# Substitutions in a minibinder against a prophage regulator

A phenylalanine on a target helix marked the site, where both helices of the starting binder's contact face met its aromatic side chain. The target was a bacterial prophage transcriptional regulatory protein, and the binder an 86-residue minibinder. All structures and binding outcomes here were computed, and none was measured.

Target sequence: MKAYWDSLTKEQQGELAGKVGSTPGYLRLVFNGYKKASFVLAKKLEQYTSGAITKSDLRPDIYPKD

Starting binder: SNQYAGESAGARRARIERIITTTAKASILLVIEAGAKLTKKLIFNNVRQELEGKGEEVDEKLFDRVATRAWNRSTAENKDAIAAIQ

A model of the two together, with the target as the first chain:
């Protein structure tokens, strides 16, 4: 997850944060593993990353892998 | 930038209460759908995570009151589905 986030430009990071209703600062903490995304945010991140980051990646406690 | 500039304290409280209530209900349904273990702690943590992700700071007494009410109502509404997964 960290490598994906670091691959984005600052503009792309801001666009993703806006699309999922969050902030770049919070998403940076989530992708670095310091914060947990909510179930709702995890679904939105899967949608707006086109599956590059899945809801199962973010919340394996709720969303089983295949 | 705060899209809620000019919002009264009462309007902000109502909006925050709606976020808590809606998120708790949706989260309970997601846990039921997943067949995972439903606990109050899991749902409250998830609602806190949703608020934090939106950049909202919430008074602890307000959170506890509203989240508890949402938990009690939503689990009562889904009593049979919850029993089926436990």
């Amino acid at each position: 997850m960290k490598a994906y986030w670091d691959s984005l430009t600052k503009e792309q990071q801001g666009e993703l944060a806006g699309k999922v209703g969050s902030t770049p600062g919070y998403l940076r903490l989530v992708f670095n593993g310091y914060k947990k995304a909510s179930f709702v945010l995890a679904k939105k991140l899967e949608q707006y990353t086109s599956g590059a980051i899945t809801k199962s990646d973010l919340r394996p406690d709720i969303y089983p892998k295949d | 930038s705060n899209q809620y500039a000019g919002e009264s304290a009462g309007a902000r409280r109502a909006r925050i209460e709606r976020i808590i209530t809606t998120t708790a209900k949706a989260s309970i349904l997601l846990v039921i759908e997943a067949g995972a273990k439903l606990t109050k702690k899991l749902i409250f943590n998830n609602v806190r995570q949703e608020l934090e992700g939106k950049g909202e700071e919430v008074d602890e007494k307000l959170f506890d009151r509203v989240a508890t009410r949402a938990w009690n109502r939503s689990t009562a509404e889904n009593k049979d589905a919850i029993a089926a997964i436990q």

Each mutant was built on and compared with the reference, the best design up to that point. Substitutions were carried forward only where stated.

## 1. p.Val31Tyr/p.Glu50Ala

Binder Val31, on helix 1, rested against target Phe39, and Glu50, on helix 2, hydrogen-bonded to target Ser38. For this mutant, predicted association was strongly disfavored relative to the reference. It could not be placed reliably on the target. Crowding by tyrosine or loss of the hydrogen bond may have been responsible.

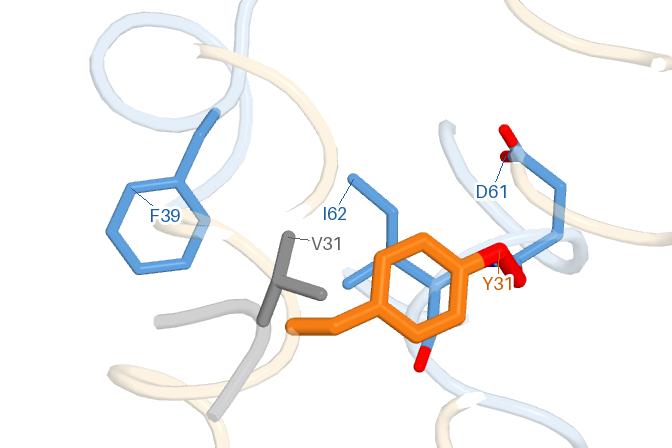
The p.Val31Tyr site with target Phe39, Asp61 and Ile62, showing the old side chain in gray, the new in orange and target residues in blue. Throughout, dashed lines are the polar contacts of just the one model drawn; the description keeps to bonds found in a majority of the models.

## 2. p.Asn46Phe

Binder Asn46, on helix 2, touched target Ser38 and Phe39 and hydrogen-bonded to the Phe39 backbone. The substitution was predicted to render the binder far less potent. No dependable complex emerged, probably because a bulky nonpolar ring could neither fit there nor bond to the backbone.

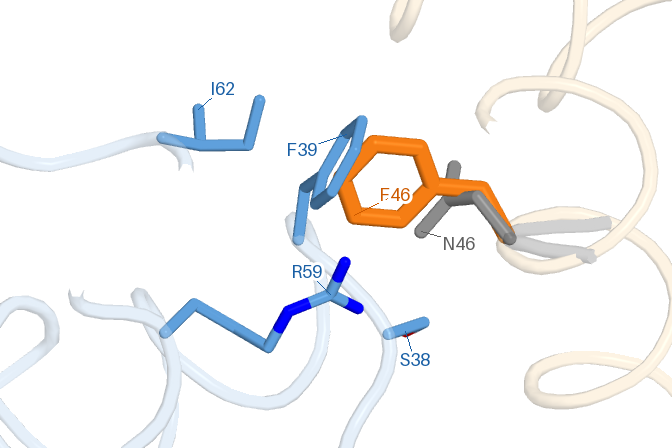
The p.Asn46Phe mutant overlaid on the reference, with target Ser38, Phe39, Arg59 and Ile62.

## 3. p.Ala26Glu/p.Val31Ile

On binder helix 1, Ala26 had no consistent partner, while Val31 touched target Phe39. The computed verdict was stabilizing for binding, and the mutant became the reference. Glu26 reached target Val40 and Ile31 added target Ile62, while binder Ala34 and Glu50 gained target Tyr63 and Val40, respectively. Broader packing may have helped, though neither substitution was tested alone.

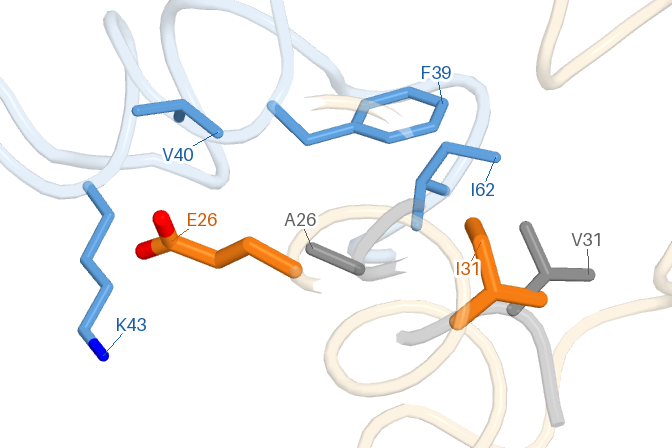
The p.Ala26Glu/p.Val31Ile sites with target Phe39, Val40, Lys43 and Ile62.

## 4. p.Glu52Val/p.Lys54Gly

On binder helix 2, Glu52 lay against target Tyr26 and formed a salt bridge with target Lys35, while Lys54 sat near the like-charged target Lys44. The mutant was expected to bind much more weakly than the reference. Val52 kept only Tyr26, and Gly54 grazed target Gly21. The lost salt bridge and a more flexible helix plausibly outweighed any relief of repulsion.

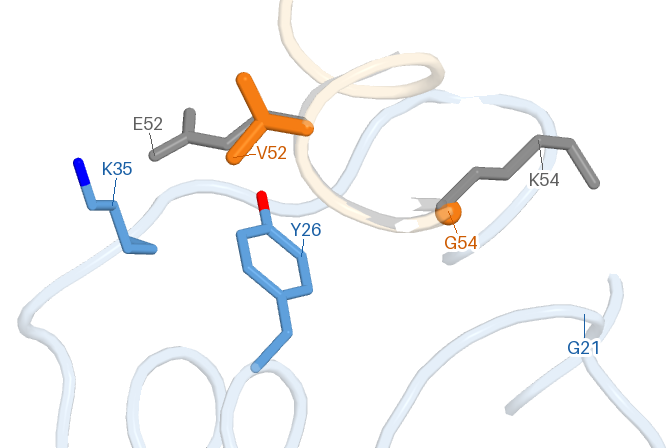
The p.Glu52Val/p.Lys54Gly sites with target Gly21, Tyr26 and Lys35.

## 5. p.Lys41Arg/p.Asn46Ser

Binder Lys41, on helix 2, made no lasting contact, and Asn46 engaged target Ser38 and Phe39. The pair boosted predicted affinity and was carried forward. Arg41 also lacked a steady partner, while Ser46 preserved the bond to the Phe39 backbone. Binder Gln49 gained target Ala37, and binder Gly53 and Lys54 hydrogen-bonded to the target backbone at Thr23 and Gly21, respectively. Some packing on target Phe39 and Val40 was lost. The smaller serine may have let helix 2 settle closer, but its effect was not isolated.

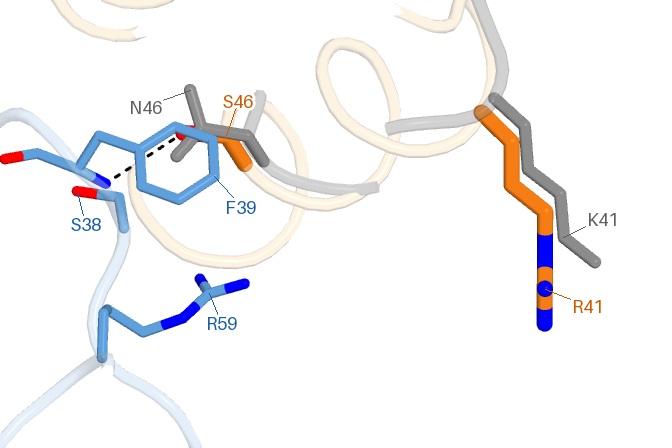
The p.Lys41Arg/p.Asn46Ser sites with target Ser38, Phe39 and Arg59.

## 6. p.Ser27Ala/p.Lys54Ile

Binder Ser27, on helix 1, brushed target Phe39 and Val40, and Lys54 bonded to the target Gly21 backbone. Modelled association was strongly disfavored. Ala27 only skimmed Phe39, Ile54 lost the hydrogen bond, and binder Gly53 released target Thr23. Removing a polar side chain probably loosened this end of helix 2.

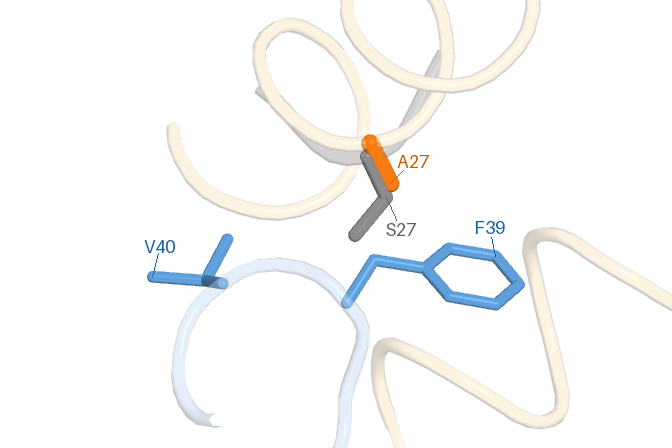
The p.Ser27Ala site with target Phe39 and Val40.

## 7. p.Thr23Asp/p.Ala34Trp

On binder helix 1, Thr23 lightly touched target Val40, and Ala34 rested on target Tyr63. These substitutions were predicted to leave the binder far less potent. Asp23 remained peripheral, whereas Trp34 contacted target Phe39, Lys55, Ile62 and Tyr63, hydrogen-bonding to the last. Binder Gln49 lost target Ala37, but the contacts did not readily explain so large a decline.

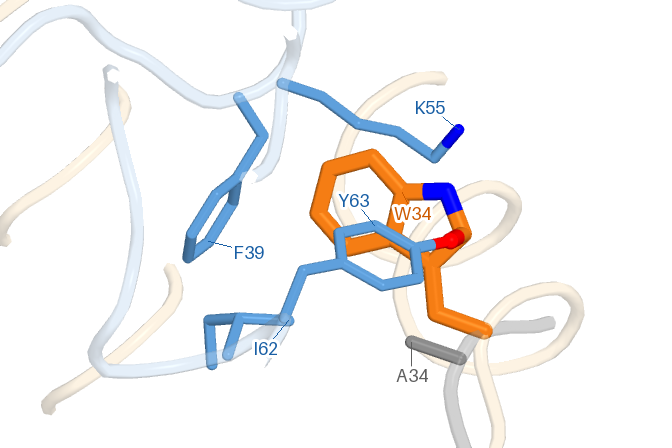
The p.Ala34Trp site with target Phe39, Lys55, Ile62 and Tyr63.

## 8. p.Thr23Asp/p.Leu30Phe

Binder Thr23 grazed target Val40, while Leu30, further along helix 1, lay across target Phe39, Val40 and Lys43. The computed verdict was destabilizing for binding. Asp23 added no contact, Phe30 lost Val40, and binder Gln49 lost target Ala37. The rigid ring may have fitted less well than leucine, although aspartate could have contributed.

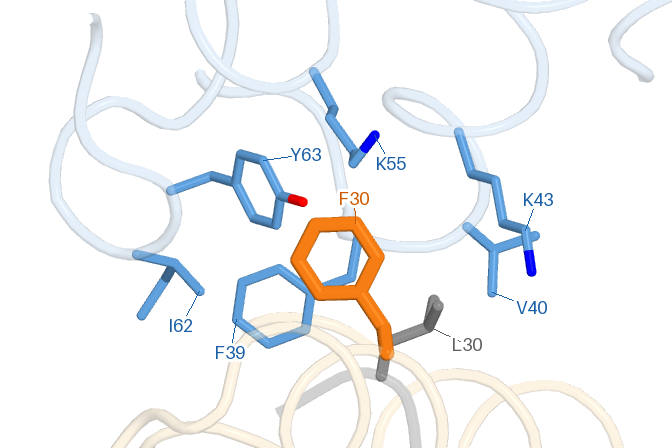
The p.Leu30Phe site with target residues including Phe39, Val40 and Lys43.

## 9. p.Ile31Val

Binder Ile31 touched target Phe39 and Ile62. The reversion was expected to bind more strongly and became the reference. Val31 kept Phe39, but both it and binder Leu42 lost target Ile62. Contacts alone did not explain the gain, though a smaller side chain may have eased crowding. The result also hinted that Glu26 had driven the improvement in mutant 3, albeit in a different background.

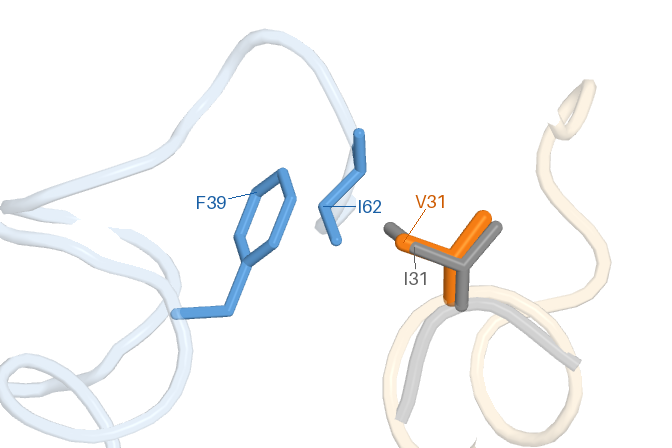
The p.Ile31Val site with target Phe39 and Ile62.

## 10. p.Ser27Met/p.Glu52Gly

Binder Ser27 skimmed target Phe39 and Val40, and Glu52 engaged target Tyr26 and Lys35. The pair severely compromised predicted affinity, leaving the binding arrangement uncertain. Glycine could not form the salt bridge, and methionine may have been too long for its position.

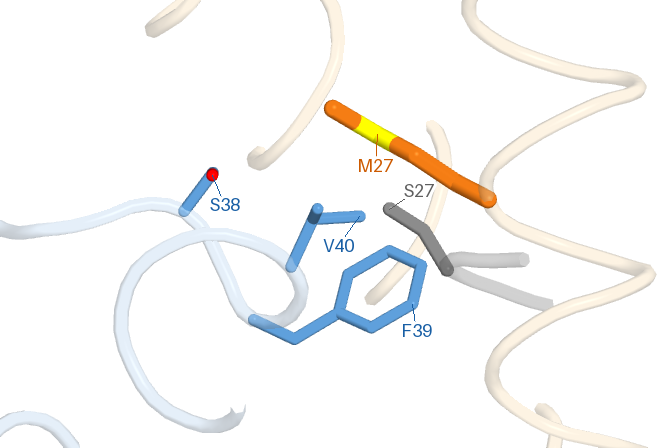
The p.Ser27Met site with target Ser38, Phe39 and Val40.

## 11. p.Glu26Phe/p.Glu52Trp

Binder Glu26 only just reached target Val40, while Glu52 lay on target Tyr26 and paired with target Lys35. Computed association was disfavored relative to the reference. Phe26 stayed marginal, and Trp52 retained Tyr26 but lost Lys35. Aromatic packing apparently did not make up for the charge pair.

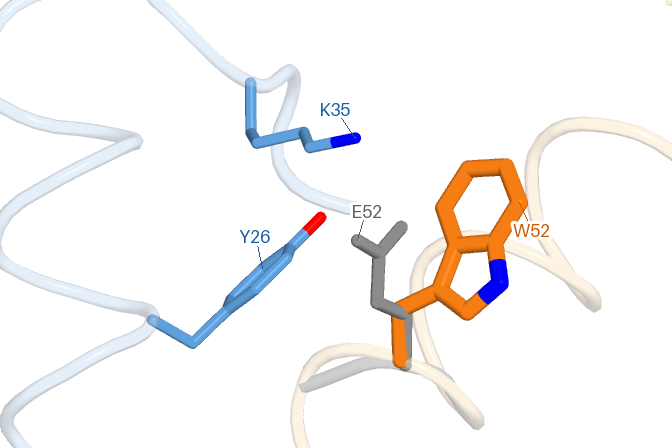
The p.Glu52Trp site with target Tyr26 and Lys35.

## 12. p.Ala34Pro/p.Ser46Asn

Binder Ala34 touched target Tyr63, and Ser46 bonded to the target Phe39 backbone. The pair was predicted to render the binder much less potent. Both interactions survived and others appeared, but binder Gln49 lost target Lys36 and Ala37, and binder Gly53 lost target Thr23. This partly reversed the changes in mutant 5, consistent with asparagine displacing helix 2. Proline may also have strained helix 1.

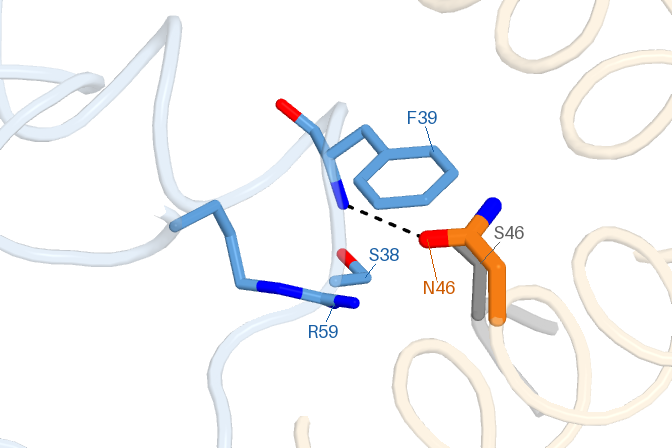
The p.Ser46Asn site with target Ser38, Phe39 and Arg59.

## 13. p.Gln49Asp/p.Gly53Trp

On binder helix 2, Gln49 lay along target Lys36, Ala37 and Ser38 and hydrogen-bonded to target Arg59. The Gly53 backbone bonded to target Ser22 and Thr23. The computed verdict was strongly destabilizing, with no trustworthy placement of the binder. Aspartate was probably too short, and tryptophan may have blocked the close approach of the backbones.

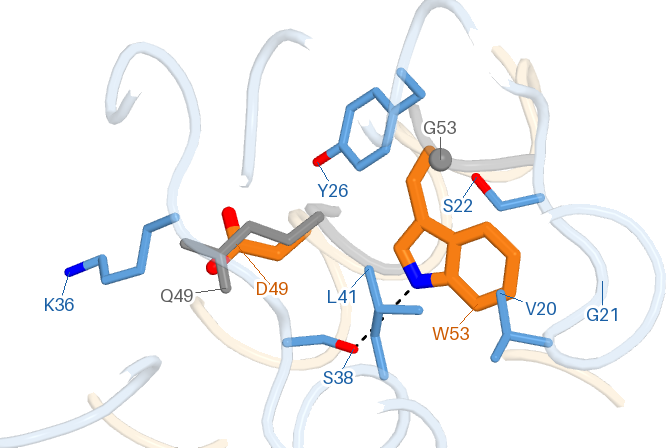
The p.Gln49Asp/p.Gly53Trp sites with target residues including Ser22, Tyr26, Lys36 and Ser38.

## 14. p.Ser46Gly/p.Glu50Gln

Binder Ser46 bonded to the target Phe39 backbone, and Glu50 to target Ser38. The mutant was expected to show much weaker binding. Gln50 kept its bond and added target Val40, but Gly46 made only faint contact, and binder Gly53 lost target Thr23. The missing serine hydroxyl seemed the likelier cause.

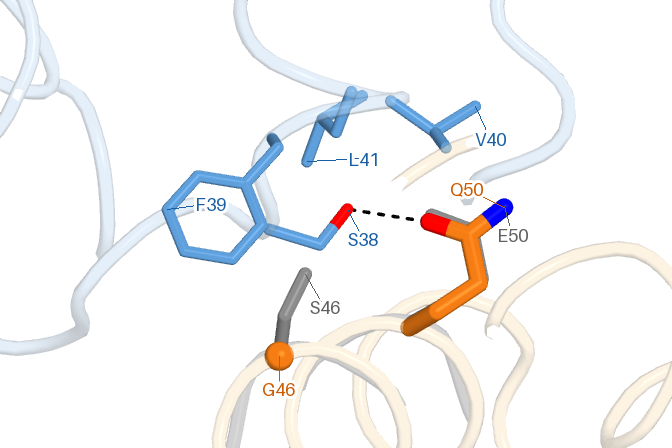
The p.Ser46Gly/p.Glu50Gln sites with target Ser38, Phe39, Val40 and Leu41.

## 15. p.Leu30Val/p.Glu50Gln

Binder Leu30 spanned target Phe39, Val40 and Lys43, and Glu50 bonded to target Ser38. The substitutions compromised modelled affinity. Gln50 again kept the bond, while Val30 held Phe39 but traded Val40 and Lys43 for target Tyr63. Binder Ala36, in a loop, lost target Ile62. Valine may have lacked leucine's reach, though a cost from neutralizing Glu50 could not be excluded.

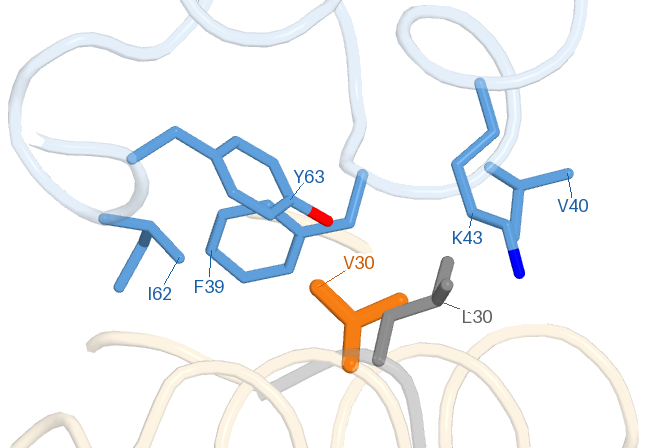
The p.Leu30Val site with target Phe39, Val40, Lys43, Ile62 and Tyr63.

## 16. p.Gln49Asp/p.Gly53Tyr

Binder Gln49 engaged target Lys36 through Ser38 as well as Arg59, and Gly53 bonded to target Ser22 and Thr23. Predicted association was strongly disfavored. Asp49 retained only Ser38. Tyr53 bonded to the target Val20 backbone and touched target Ser22, Tyr26 and Leu41, but glycine's bonds were gone. Binder Lys54 also lost target Gly21 and sat near target Lys44 again. The new packing apparently could not replace the polar network.

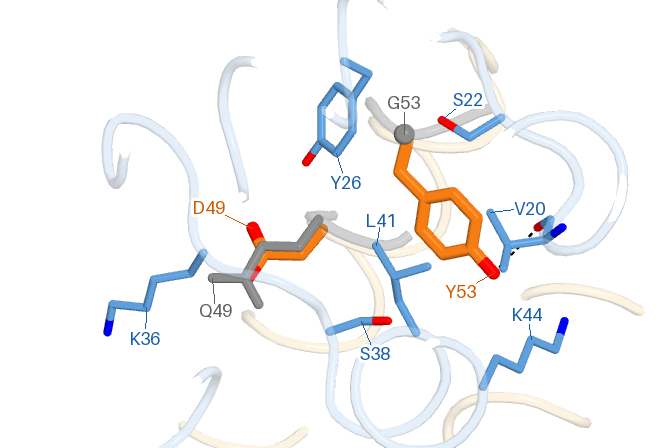
The p.Gln49Asp/p.Gly53Tyr sites with target residues including Val20, Ser22, Tyr26 and Ser38.

## 17. p.Glu52Asp

Binder Glu52 touched target Tyr26 and formed the salt bridge with target Lys35. The substitution was predicted to leave the binder about equally potent and was not retained. Asp52 kept both interactions, suggesting that charge mattered more than length here.

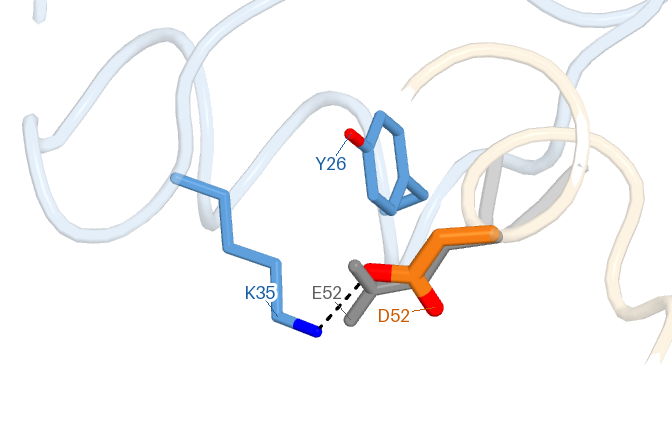
The p.Glu52Asp site with target Tyr26 and Lys35.

## 18. p.Val31Phe/p.Glu50Thr

Binder Val31 rested on target Phe39, and Glu50 bonded to target Ser38. The computed verdict was strongly destabilizing, and no well-defined complex was obtained. As in mutant 1, a ring at position 31 may have caused crowding, while a shorter residue at 50 may have missed Ser38.

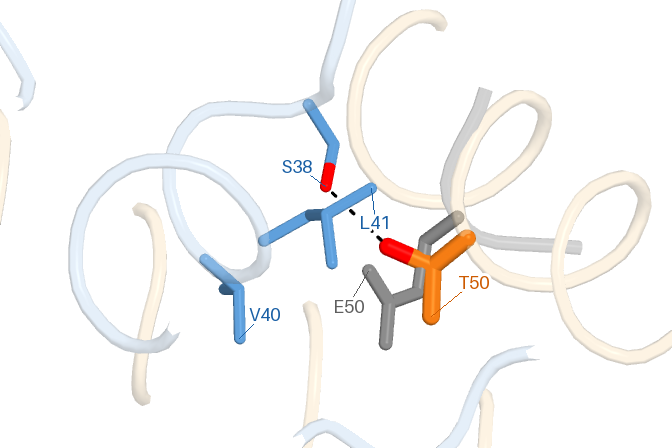
The p.Glu50Thr site with target Ser38, Val40 and Leu41.

## What the predictions favored

The best design was mutant 9, which carried p.Ala26Glu/p.Lys41Arg/p.Asn46Ser relative to the start and was predicted to bind far better.

Final binder: SNQYAGESAGARRARIERIITTTAKESILLVIEAGAKLTKRLIFNSVRQELEGKGEEVDEKLFDRVATRAWNRSTAENKDAIAAIQ

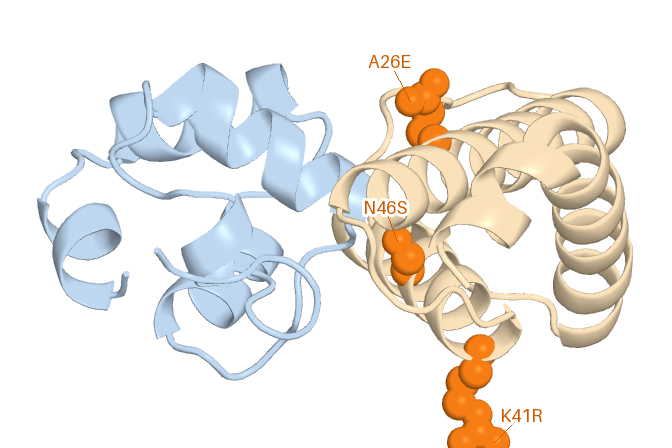
The final complex, with the target in pale blue, the binder in pale orange and side chains that differ from the start as orange spheres.

Around target Phe39, Ile62 and Tyr63, the predictions favored modest aliphatic side chains on the binder: Leu30, Val31, Ala34, Ala36 and Leu42. Along binder helix 2, they favored a small hydrogen-bonding Ser46 at the target Phe39 backbone, long polar Gln49 and Glu50 reaching target Arg59 and Ser38, and either acidic residue at 52 facing target Lys35. Binder Gly53 and Lys54 completed the interface by bonding to the target loop from Gly21 to Thr23.

The predictions disfavored designs with aromatic residues at binder positions 30, 31, 34, 46 or 53, and those that removed the charge at 52 or the hydrogen bonds at 46 and 54. Most of that evidence came from paired substitutions. Overall, close fit and preserved polar contacts fared better than added bulk.